# Nanobody replacements against a Kribbella endonuclease

The target is a DNA/RNA non-specific endonuclease from Kribbella.

Target sequence: MPIIELSTEEPDHKELLSRPPPDSTIRVDEQFLYDTDRAGRVVRAKAVLDVLDLKHPRDTRAQRALDDKLPGDHAGHIFARIFRGPIGKMNLTPMVGNSVNLSAYKKAENAWRAALEAGSEVEVQIDLVYRSDKNRPDLIAVRYSIDSVVTQLTIRNARQGRRGNTDAGS

Starting nanobody, numbered sequentially along the chain: QVQLVESGGGLVQAGGSLRLSCAASRSIYRLLLIGWYRQAPGKQRELVADILVDGNTEYADSVKGRFTIARDNAKNTAYLQMNSLKPEDTAVYYCNAITSDPSIKELWGQGTQVTVSS

All structures and binding effects here come from prediction, and none has been measured.

## Round 1: L32I/L52P/I98L/E106D

Binder L32 rests on target A141, and L52 on target T154 and R156. In CDR3, I98 covers target V129, R131 and L139, while E106 pairs with that arginine. Computed for these replacements: much weaker binding, so the starting design stays. No reliable complex emerges. Proline may distort CDR2, but its effect is not isolated.

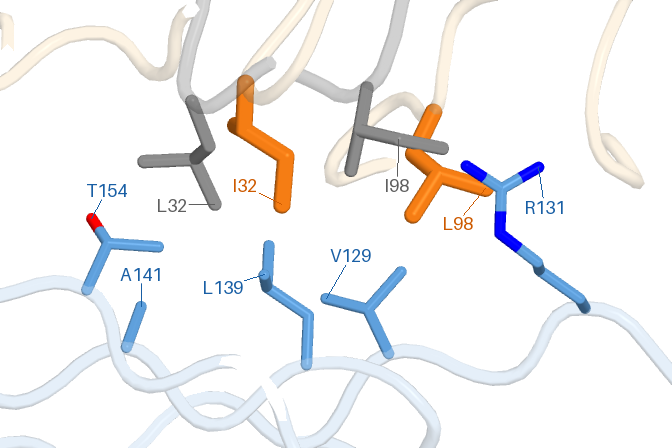
I98L and L32I near target V129, R131, L139 and A141, with old side chains gray, new ones orange and target residues blue. Each close-up shows one of several predicted models, with close polar atoms joined by dashes; the discussion ignores those that don't recur across predictions.

## Round 2: Y29F/R30L/V53I/P102K

In CDR1, Y29 has no lasting contact, and R30 hydrogen-bonds to target Q152 near target R143. Binder V53 grazes target T154, and P102 leans on target R44. The variant is predicted to bind better and becomes the best design so far.

The binder shifts, its I53 meeting target Q152 and its K102 forming a salt bridge with target D35. Losing the repulsion between binder R30 and target R143 may also help.

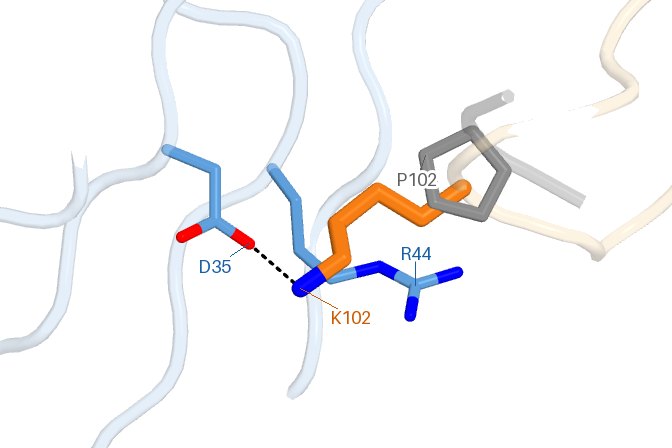
P102K beside target D35 and R44.

## Round 3: L33I/D50I/S100L/D101Y

Binder L33 touches target L139, and D50 pairs with target R156. Binder S100 makes a backbone hydrogen bond with target R44, which D101 brushes. In this binder, the replacements sharply reduce predicted binding and are dropped. The model finds no dependable placement, perhaps because hydrophobic groups now face the target's arginines.

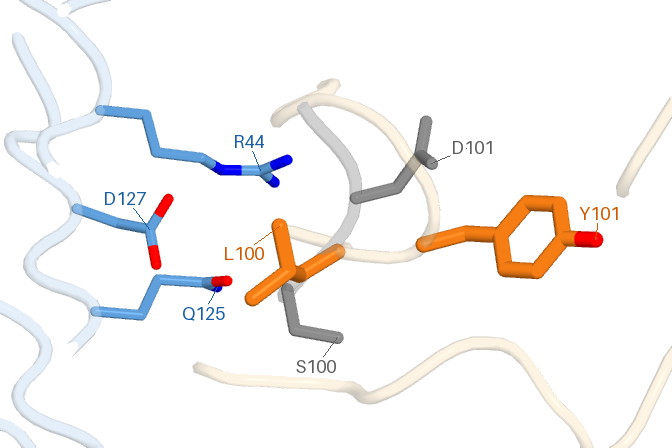
S100L and D101Y near target R44, Q125 and D127.

## Round 4: L32F/D50R/L52I/D101V

Binder L32 contacts target A141, D50 and L52 both engage target R156, and D101 skims target R44. Computed for this set: far weaker binding, so it is discarded. There is no trustworthy complex to inspect, though D50R plausibly turns attraction to target R156 into repulsion.

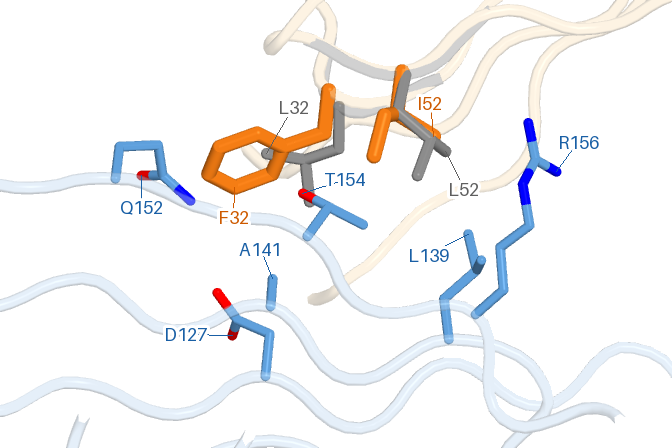
L32F and L52I laid onto the earlier design's pose, near target A141, T154 and R156.

## Round 5: D54Q

D54 in CDR2 only just reaches target T154. The D54Q variant is predicted to bind better and is carried forward.

The glutamine lies against target L153 and hydrogen-bonds to the target backbone at T154, so its longer, neutral side chain probably suits this strand. As the binder shifts, its L32 gains a backbone hydrogen bond with target T154, while its N56 loses its bonds to target R156.

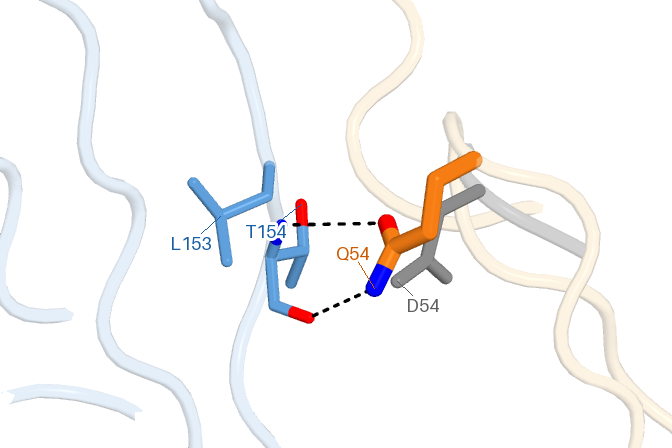
D54Q beside target L153 and T154.

## Round 6: L30V/L52F/S103N

Binder L30 sits against target Q152, L52 covers target T154 and R156, and S103 grazes target R44. These replacements reduce modelled binding and are not kept. The shorter binder V30 hardly reaches target Q152, and S100 loses its hydrogen bond to target D127. Either could contribute, while binder F52 keeps leucine's partners.

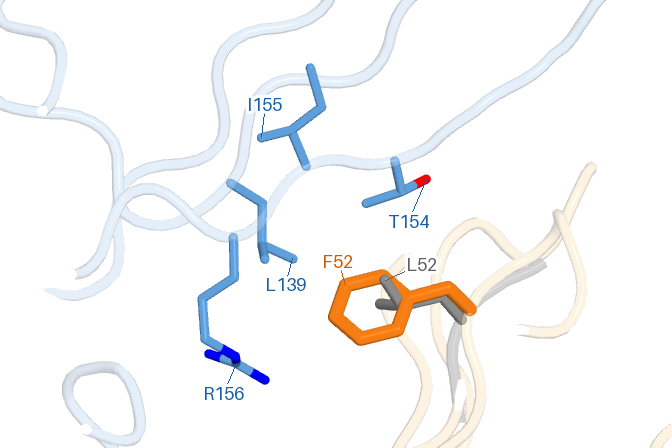
L52F near target L139, T154 and R156.

## Round 7: L30N/L32I/E58N/T99N

Binder L30 and L32 touch target Q152 and A141 respectively. Binder E58 forms salt bridges with target R156 and R162, while T99 has no lasting partner. Computed for this set: essentially unaltered binding, so the best design so far stands.

Binder N58 still lies against target R156, without the salt bridges. A hydrogen bond from binder N30 to target Q152 may offset that loss.

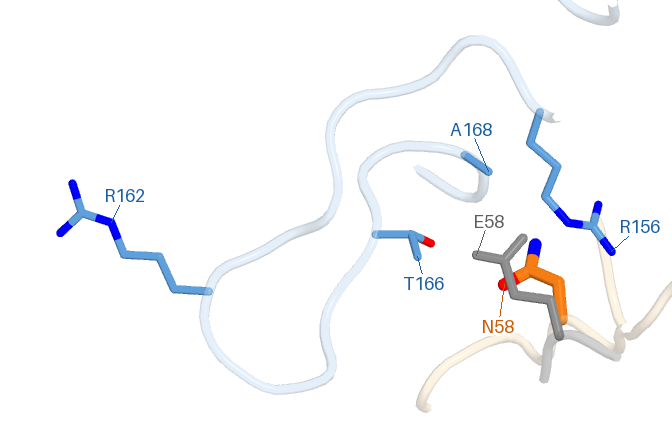
E58N near target R156 and R162.

## Round 8: L32Q/L52Q/E58L/D101W

The binder's two leucines cover target A141, T154 and R156. Its E58 pairs with target arginines, and D101 has a backbone hydrogen bond with target R44. The variant is predicted to bind far worse and is dropped. No clear binding mode appears, possibly because glutamines substitute poorly for hydrophobic packing.

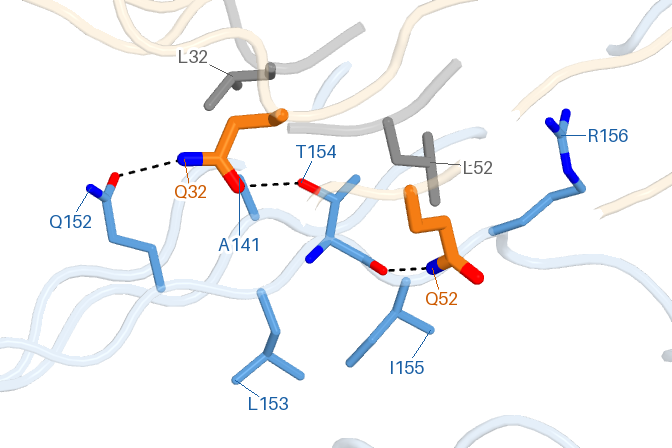
L32Q and L52Q near target A141, T154 and R156.

## Round 9: L30H/L52W/Q54D

Binder L30, L52 and Q54 line the target strand from Q152 to R156. Replacing them greatly reduces expected binding, so all three stay. The complex is too uncertain to read, but Q54D undoes the favorable round 5 replacement, and tryptophan may be too bulky.

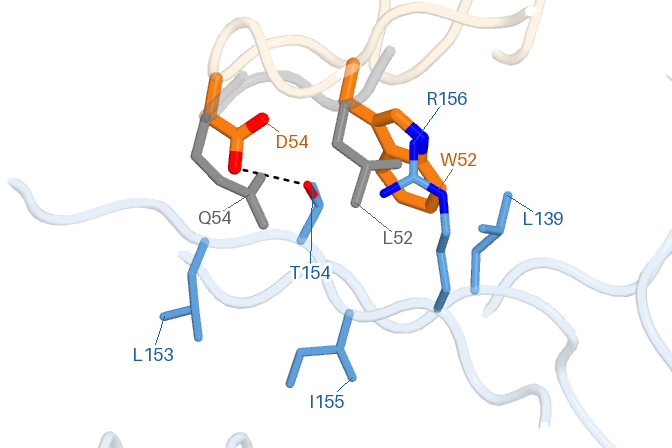
L52W and Q54D near target L153, T154 and R156.

## Round 10: L32P/L52A/S103T

Binder L32 contacts target A141 and T154, L52 covers target T154 and R156, and S103 brushes target R44. Computed for this trio: weaker binding, so it is set aside.

In a shifted pose, binder P32 keeps both partners, but A52 scarcely reaches its own, and E58 loses its salt bridge to target R156. Lost packing at binder position 52 is a likely cost.

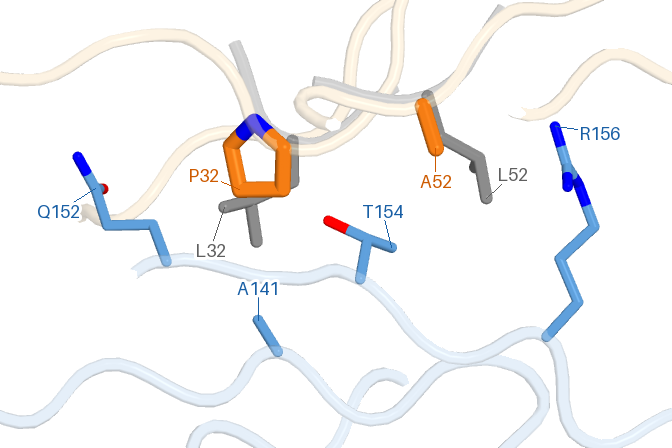
L32P and L52A near target A141, T154 and R156.

## Round 11: L32M/T57M/I104K

Binder L32 rests on target A141, T57 skims target R156, and I104 lies over target D127 and V129. The variant is predicted to bind much worse and is discarded.

Binder K104 gains a salt bridge with target D127 but approaches the positive target R44, and binder M32 lacks leucine's backbone hydrogen bond with target T154. These costs may outweigh the new charge pair.

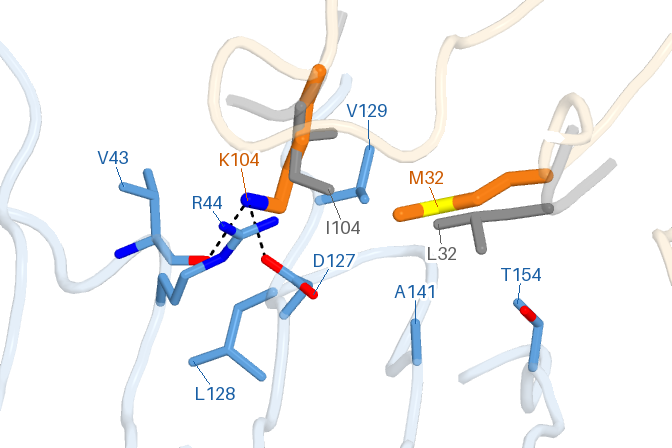
I104K and L32M near target R44, D127, V129 and A141.

## Round 12: L30N/N56E/K102T

Binder L30 touches target Q152, N56 grazes target R156, and K102 now makes a backbone hydrogen bond with target R44. In this binder, the replacements leave predicted binding about level and are not adopted.

Binder N30 hydrogen-bonds to target Q152 and E56 pairs with target R156, for no evident net gain. Binder T102 retains the backbone bond, which presumably does not require lysine.

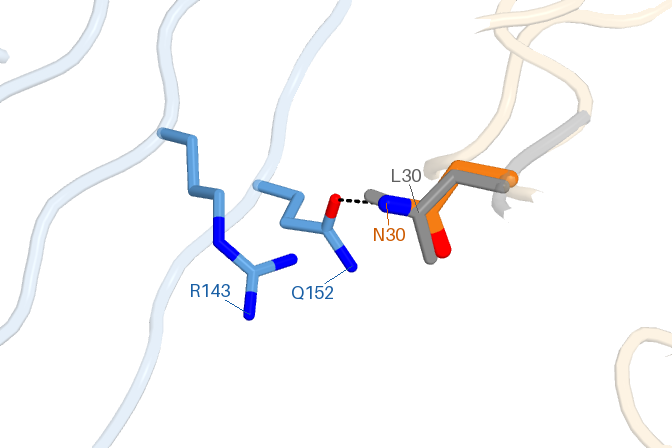
L30N beside target R143 and Q152.

## Round 13: I53Y/E58I/N96G

Binder I53 lies against target Q152 and L153, E58 pairs with target R156 and R162, and N96 hydrogen-bonds to target R131. Computed for these replacements: weaker binding, so none is kept.

Binder Y53 misses target L153, I58 cannot form salt bridges, and G96 and E106 lack the earlier bonds to target R131. The losses probably add up.

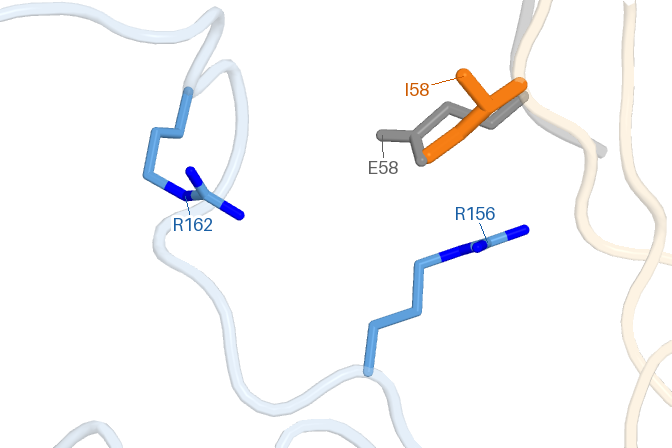
E58I near target R156 and R162.

## Round 14: L32P/L33I/S100T

In CDR1, L32 and L33 sit on target A141 and L139. In CDR3, S100 hydrogen-bonds to target R44 and D127. The variant is predicted to bind better and becomes the best design so far.

Binder P32 adds packing against target T154, I33 keeps target L139, and T100 rests on target D127. Binder F29 now reaches target R143 and Q152, and L30 gains a backbone hydrogen bond with the latter. Proline may steady CDR1, but it also appeared in round 10 and cannot take sole credit.

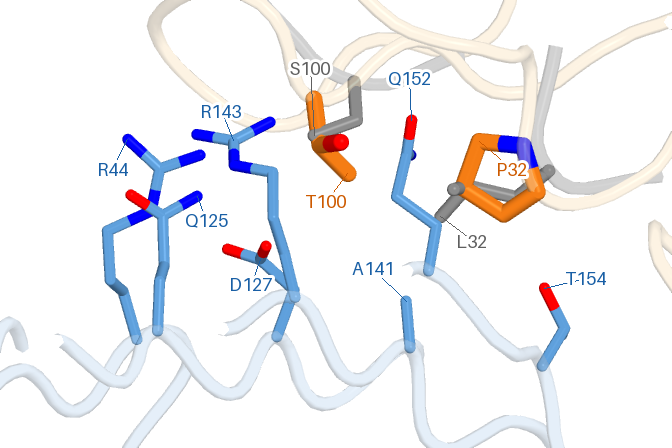
S100T and L32P near target R44, D127, A141 and T154.

## Round 15: L30I/Q54E/E58N/T100S

Binder L30, Q54, E58 and T100 lie against target Q152, L153, R156 and D127 respectively. These replacements reduce computed binding and are dropped.

Binder I30 only grazes its partner, N58 loses the salt bridge, and E54 and S100 keep hydrogen bonds but lose packing. Since E58N was tolerated in round 7, the lost packing may matter more.

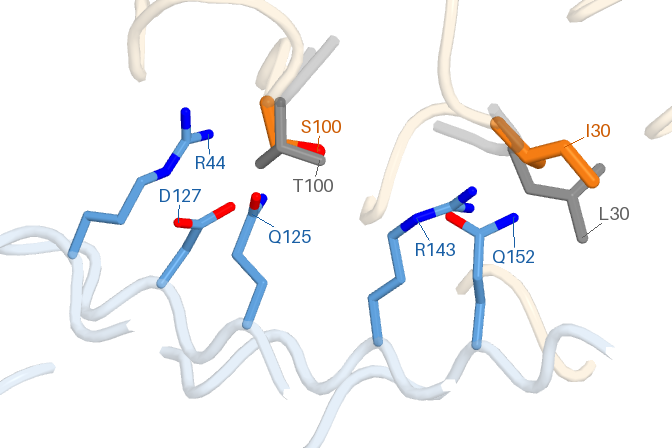
T100S and L30I near target R44, D127 and Q152.

## Round 16: I98Q

I98 in CDR3 rests on target V129. Computed for I98Q: much weaker binding, so isoleucine stays.

Glutamine touches target V129, R131 and L139, but the binder shifts and loses backbone hydrogen bonds with target Q152 and R44. A polar amide probably suits this largely hydrophobic patch poorly, despite its wider reach.

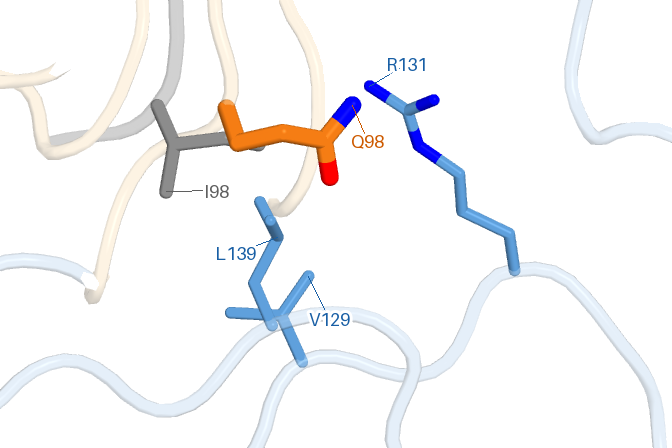
I98Q beside target V129, R131 and L139.

## What the predictions favor

The overall best is the round 14 design, carrying Y29F/R30L/L32P/L33I/V53I/D54Q/S100T/P102K. It is predicted to bind far better than the start, with a confidently modelled interface.

Final sequence: QVQLVESGGGLVQAGGSLRLSCAASRSIFLLPIIGWYRQAPGKQRELVADILIQGNTEYADSVKGRFTIARDNAKNTAYLQMNSLKPEDTAVYYCNAITTDKSIKELWGQGTQVTVSS

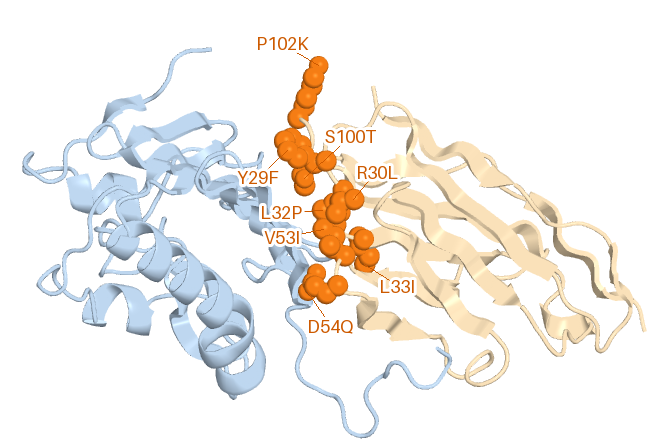
The final complex, with the target pale blue, the binder pale orange and side chains that differ from the start as orange spheres.

The predictions favor hydrophobic packing across the target's strands: binder F29 and L30 around target Q152, P32 and I33 on target A141 and L139, and L52 and I53 along target Q152 to R156. Single replacements give the clearest evidence, favoring glutamine over aspartate at binder position 54 and isoleucine over glutamine at 98.

Around this core, they favor acidic binder D50 and E58 facing target R156, backbone hydrogen bonds from binder T100 and K102 to target R44, and uncharged binder I104 against target V43 and D127.

They argue against placing positive charge at binder positions 30, 50 and 104, near target arginines, and against replacing binder D50, L52 or D101, since every variant that did so had weaker predicted binding. Those cautions are less certain, because they rest on combined replacements.